Reshaping a nanobody against Porphyromonas P5

The starting design is a nanobody that sits against structural protein P5 from Porphyromonas, using its CDR2 and CDR3 loops. All structures and outcomes here are computed, and none has been tested in an experiment.

Target, possibly one domain of P5: MMTPLGLRRNNPGNLRYSPRNQWRGSTYRSGAFEQFSTMAYGYRALLITLRTYMQKYRLTTVGDLVTRWAPPEDHNDTEAYVCFVERKTGFHRWQELRCDKPTLIALASAISHQENGVPAVLSEVEEGWKLI

Starting nanobody: QVQLQESGGGLVQAGGSLRLSCAASGSILSKYINGWYRQAPGKQRELVAVIEKPETYYADSVKGRFTISRDNAKNTVYLQMDSLRPEDTAVYYCNAKNPSDPLIQYWGQGTQVTVSS

The predicted pose of the binder on its target:
């Protein structure tokens, strides 16, 4: 059985590379996606991205965050993704979320699970949090 | 570009009712997710109600007292507020959010609601 590509890149959020981002722990060499030296750095980047969406862009619901993460114009099944995150987190898609540690870890874990097809390992997500 | 204008705010005694209106121009409201938010002095803005037909959603603090609706012919969203309490005192804002890109959203200027005796 092969480890999902996102996890082999230590990039559990499947974050795309952008030259405007200088992610701590990035080992990016080429292609569309970031690569990190450890899973903790990959989760750190995912957690910071979610926090930025919530704080800077005021995307404070599962519906908004997932639609921004996997927009339908990129040929994503955004509705299925929203339903998955609702199920995994227990947050309603229109529920106003607090930008705090338990919420961000829950969102990152659900996004990691959807992106990679396997459950997130909570201790790895928490190690990413410690690096923020 | 969507322009939103709230109306219907004012002073009302506890237990009373108000109906807020949000008239839109420049686009059809039914193409957007429509919501009402409120901000009390010294507090963060909070969601009150959302309509995305056929679904509605309400904050726990207003369930059973407030009703969101939309009149497509008048391009207007409403918030019926019943059994008003002093803690409902706030500036109320309407919002239209693009269902495919939540960074595209439009806000009204707000209408004051004051509940007292």

Numbering runs sequentially along each chain, without an antibody scheme. In CDR2, V50 and E52 rest against target W94, while binder Y57 meets target H92, W94 and Q95. In CDR3, K97 forms a salt bridge with target D64, and S100, P102 and L103 touch a mix of helix and loop residues. Each step compares a binder mutation with the reference, the best design so far.

What does D101T do in CDR3? Predicted binding is reduced. The aspartate only grazes target T67, yet with threonine the nanobody has no reliable placement. So faint a contact hardly explains this, and the aspartate may instead help shape its own loop.

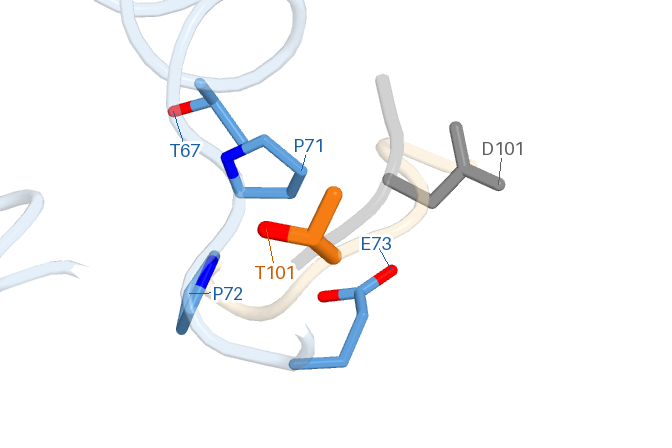
D101T beside target T67, P71, P72 and E73, with the old side chain gray, the new one orange and target residues blue. Throughout, dashed lines are the polar contacts of just the one model drawn; only those that persist from model to model count as bonds in the text.

How does L103D fare? It reduces predicted binding. The leucine lies against target Y57, L59 and R68, whereas the variant cannot be docked with confidence. Aspartate could in principle pair with arginine, but this spot seems to suit leucine's nonpolar shape.

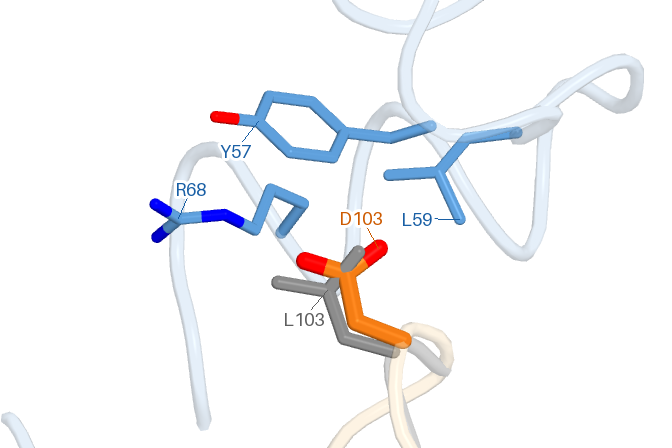
L103D overlaid on the earlier design's pose, with target Y57, L59 and R68.

And K97Y? Predicted binding is reduced, and the docking becomes uncertain. Lysine both touches target D64 and pairs with its negative charge. A neutral tyrosine cannot form that salt bridge, which probably accounts for the loss.

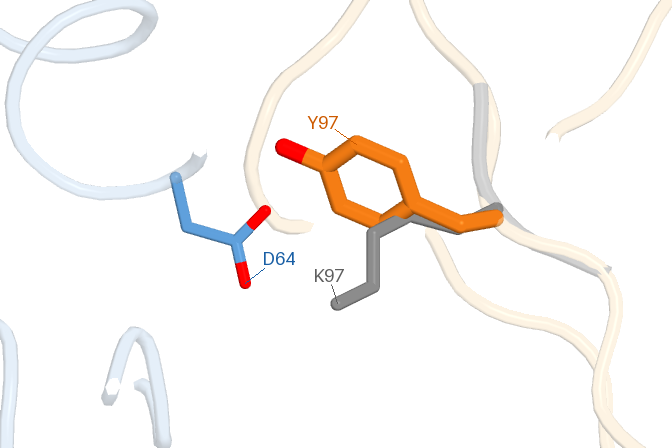
K97Y overlaid on the earlier design's pose, with target D64.

What happens with P102Y? The result is reduced predicted binding. Proline nestles against target L59, D64 and T67, and no dependable pose emerges with tyrosine. Proline's compact ring restrains the backbone, so both fit and loop shape may suffer.

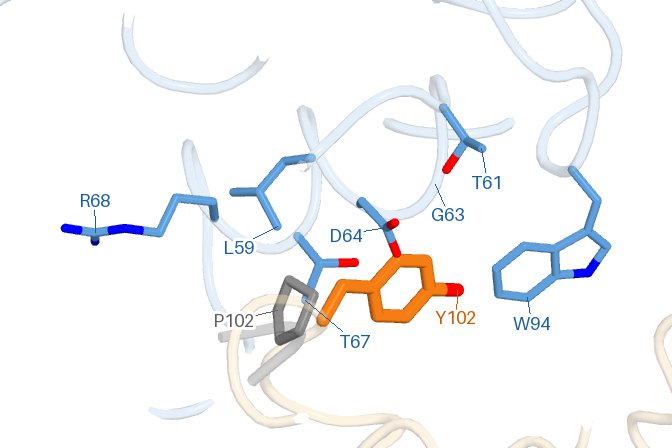
P102Y overlaid on the earlier design's pose, near target L59, D64, T67, R68 and W94.

What about D101E? Predicted binding is reduced. Glutamate keeps the negative charge, but aspartate's light touch on target T67 gives way to an uncertain pose. Taken with D101T, this suggests that aspartate's particular geometry matters, and that charge alone is not enough.

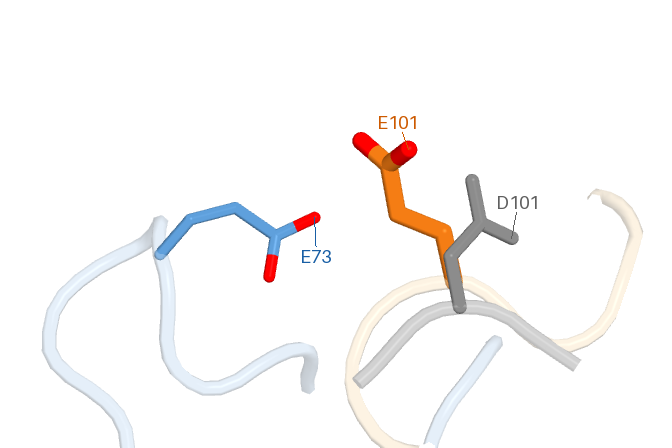
D101E with target E73.

How does P102W compare? It reduces predicted binding. Where proline meets target L59, D64 and T67, tryptophan leaves the complex without a settled arrangement. Like tyrosine, it offers more surface but presumably cannot reproduce proline's fit or stiffness.

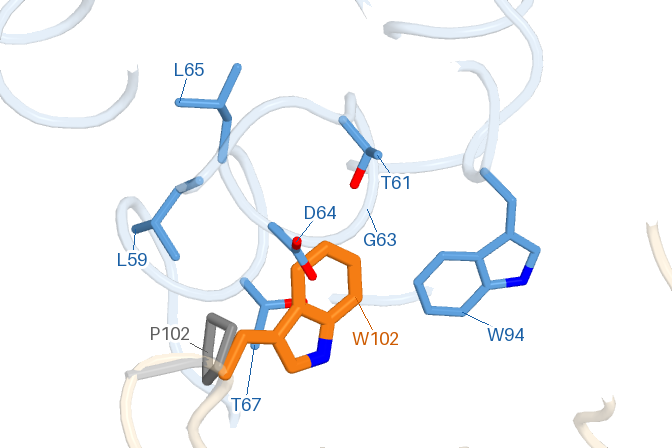
P102W overlaid on the earlier design's pose, near target L59, D64, T67 and W94.

What comes of P54S, in CDR2? Predicted binding is greatly improved, and this design becomes the reference. Neither proline nor serine touches the target consistently, so contacts do not explain the gain. A freer backbone might let CDR2 settle more comfortably around target W94.

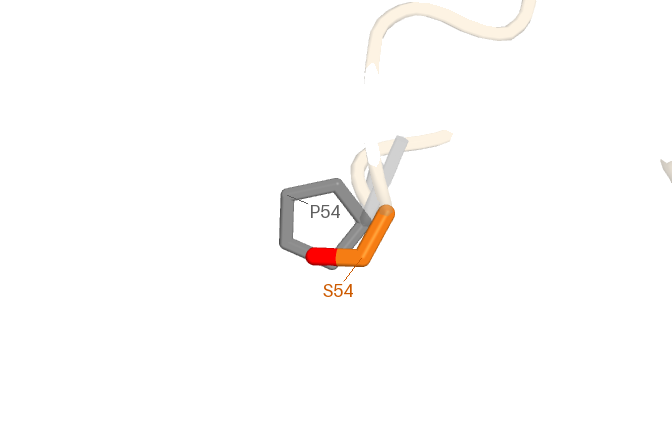
P54S, with no target residue close enough to draw.

With S54 in place, what does P102T do? Predicted binding is sharply reduced. Proline's contacts with target L59, D64 and T67 give way to an unreliable pose. Threonine is small, so bulk alone cannot explain all three losses here, and the proline ring itself appears to matter.

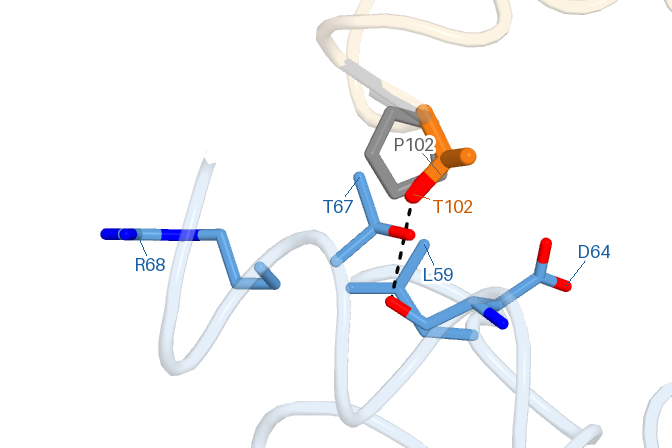
P102T with target L59, D64, T67 and R68.

Where does L103Y lead? To a large reduction in predicted binding. Leucine fits against target Y57, L59 and R68, but the tyrosine variant finds no convincing position. Since a small acid and a large aromatic both lose, the site seems to prefer a medium aliphatic side chain.

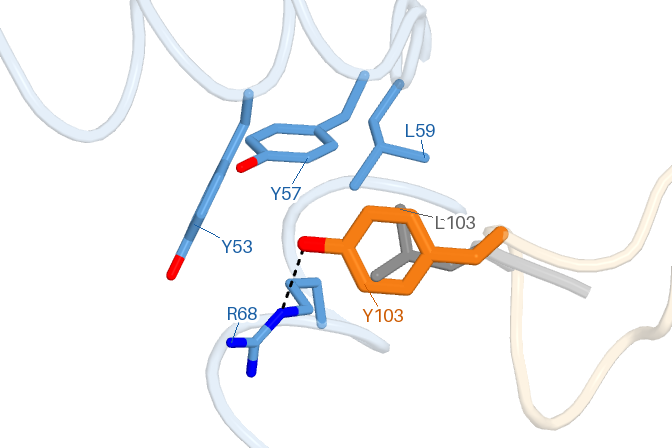
L103Y with target Y53, Y57, L59 and R68.

What is the effect of S100N? Predicted binding is reduced. Both serine and asparagine rest on target P72, so the contacts give no clear reason. The larger polar amide may sit less comfortably beside that nonpolar ring.

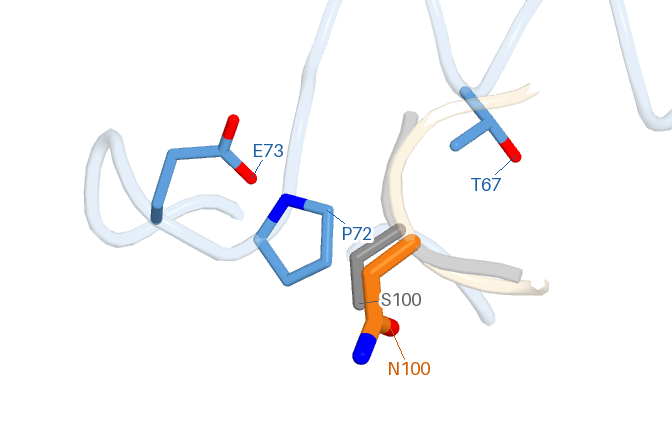
S100N with target T67, P72 and E73.

How does V50L turn out in CDR2? It strongly reduces predicted binding. Valine presses against target W94, while leucine leaves the docking in doubt. Both are hydrophobic, so the extra length or different branching is the likely problem.

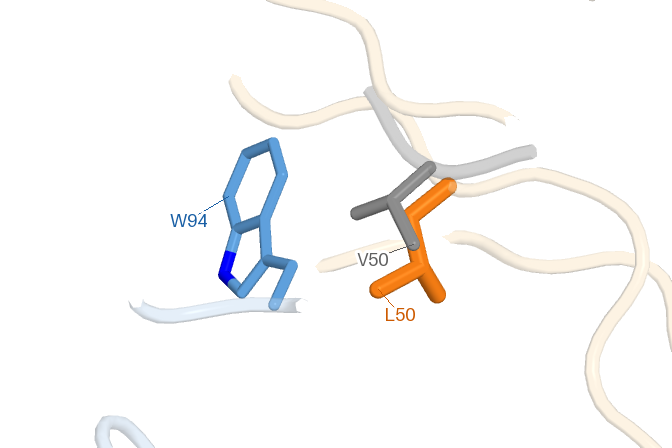
V50L with target W94.

What does E52R bring? Predicted binding is improved, and the mutation joins P54S in the reference. Glutamate and arginine both lie against target W94. Arginine's long chain and flat, positive tip often suit a tryptophan ring, which may explain the gain, although no new contact appears.

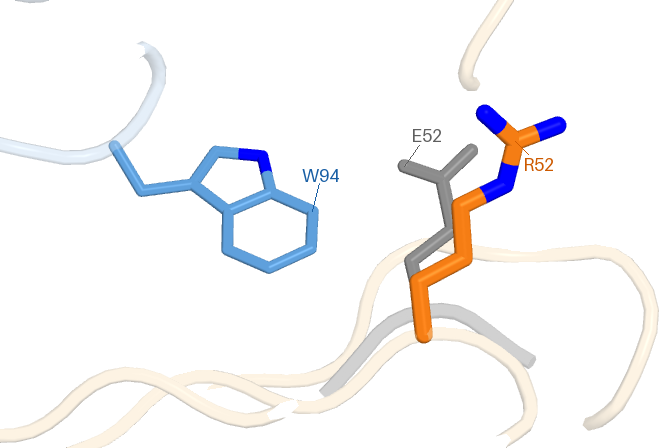
E52R with target W94.

And Y57L on the binder? Predicted binding is much reduced. The tyrosine spans target H92, W94 and Q95, and with leucine the pose is no longer trustworthy. Leucine probably lacks the broad, flat face and reach needed to cover all three.

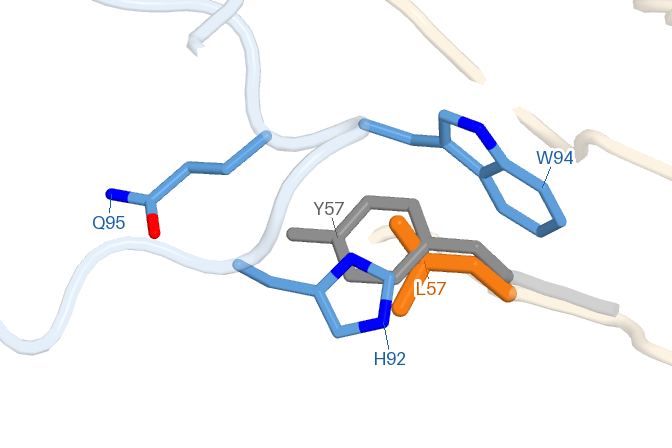
Binder Y57L with target H92, W94 and Q95.

What follows from I28P, in CDR1? It improves predicted binding and is carried into the reference. Neither residue holds a lasting contact with the target, but binder framework residue L47 now touches target E96 and makes a backbone hydrogen bond to it. Proline may stiffen CDR1 and subtly shift how the nanobody sits.

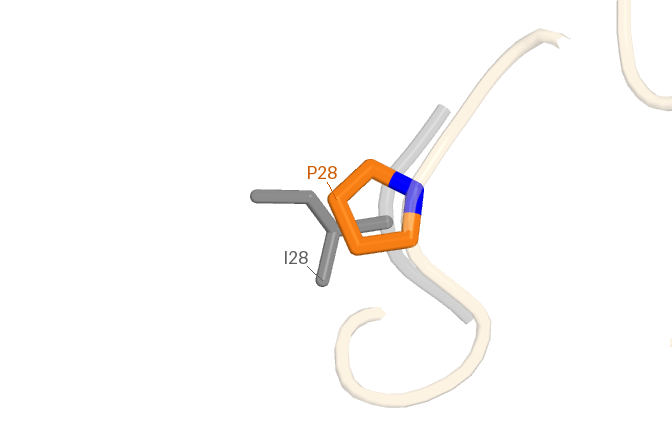
I28P, with no target residue near enough to show.

How does V50W do? Predicted binding is heavily reduced. Valine's contact with target W94 gives way to a complex with no clear placement. Two tryptophans can stack, but this result and V50L together suggest there is little room beyond a valine.

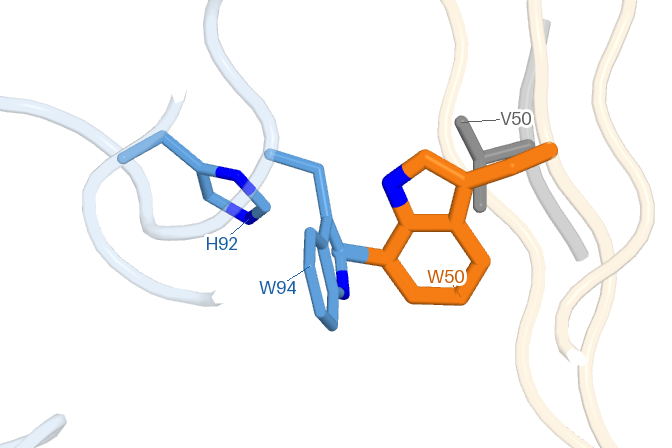
V50W with target H92 and W94.

What changes with E55F, in CDR2? Predicted binding is reduced. In the reference, E55 lies against target W94, and phenylalanine does too, but binder I33 loses its own contact with that tryptophan. The added ring may disturb the group of side chains sharing W94.

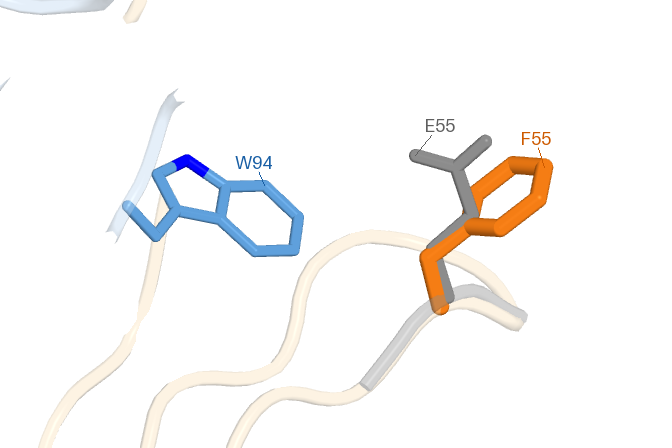
E55F with target W94.

The best design overall is I28P+E52R+P54S. Its predicted binding is greatly improved over the start, and its modelled interface is moderately confident.

Final nanobody: QVQLQESGGGLVQAGGSLRLSCAASGSPLSKYINGWYRQAPGKQRELVAVIRKSETYYADSVKGRFTISRDNAKNTVYLQMDSLRPEDTAVYYCNAKNPSDPLIQYWGQGTQVTVSS

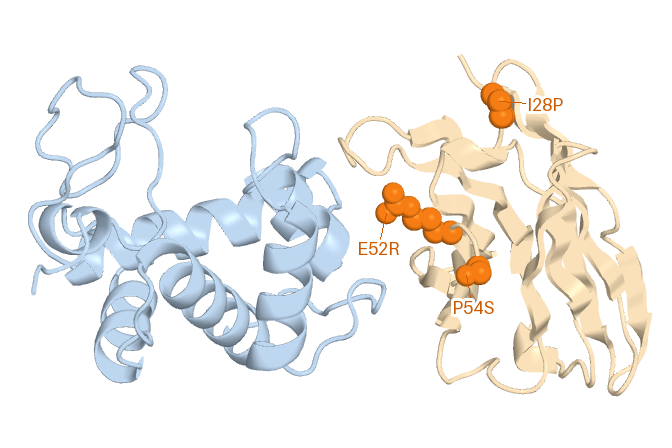
The final complex, with the target pale blue, the binder pale orange and side chains that differ from the start as orange spheres.

So what does this target want from a binder? The predictions favor a close fit around target W94, shared by binder I33, V50, R52, E55 and Y57. That means a small valine at 50, arginine over glutamate at 52, glutamate over phenylalanine at 55, and an aromatic tyrosine at 57 that also reaches target H92 and Q95. Next door, the backbone of binder L47 bonds to target E96.

In CDR3 they favor a positive lysine at 97 for target D64, a small serine at 100 against target P72, aspartate at 101, proline at 102 and aliphatic leucine at 103. Away from direct contact, they prefer serine at 54 and proline at 28, possibly for loop shape. On this computed evidence, avoid enlarging binder position 50, removing the ring at 57 or the charge at 97, and disturbing CDR3, where every substitution tried reduces predicted binding.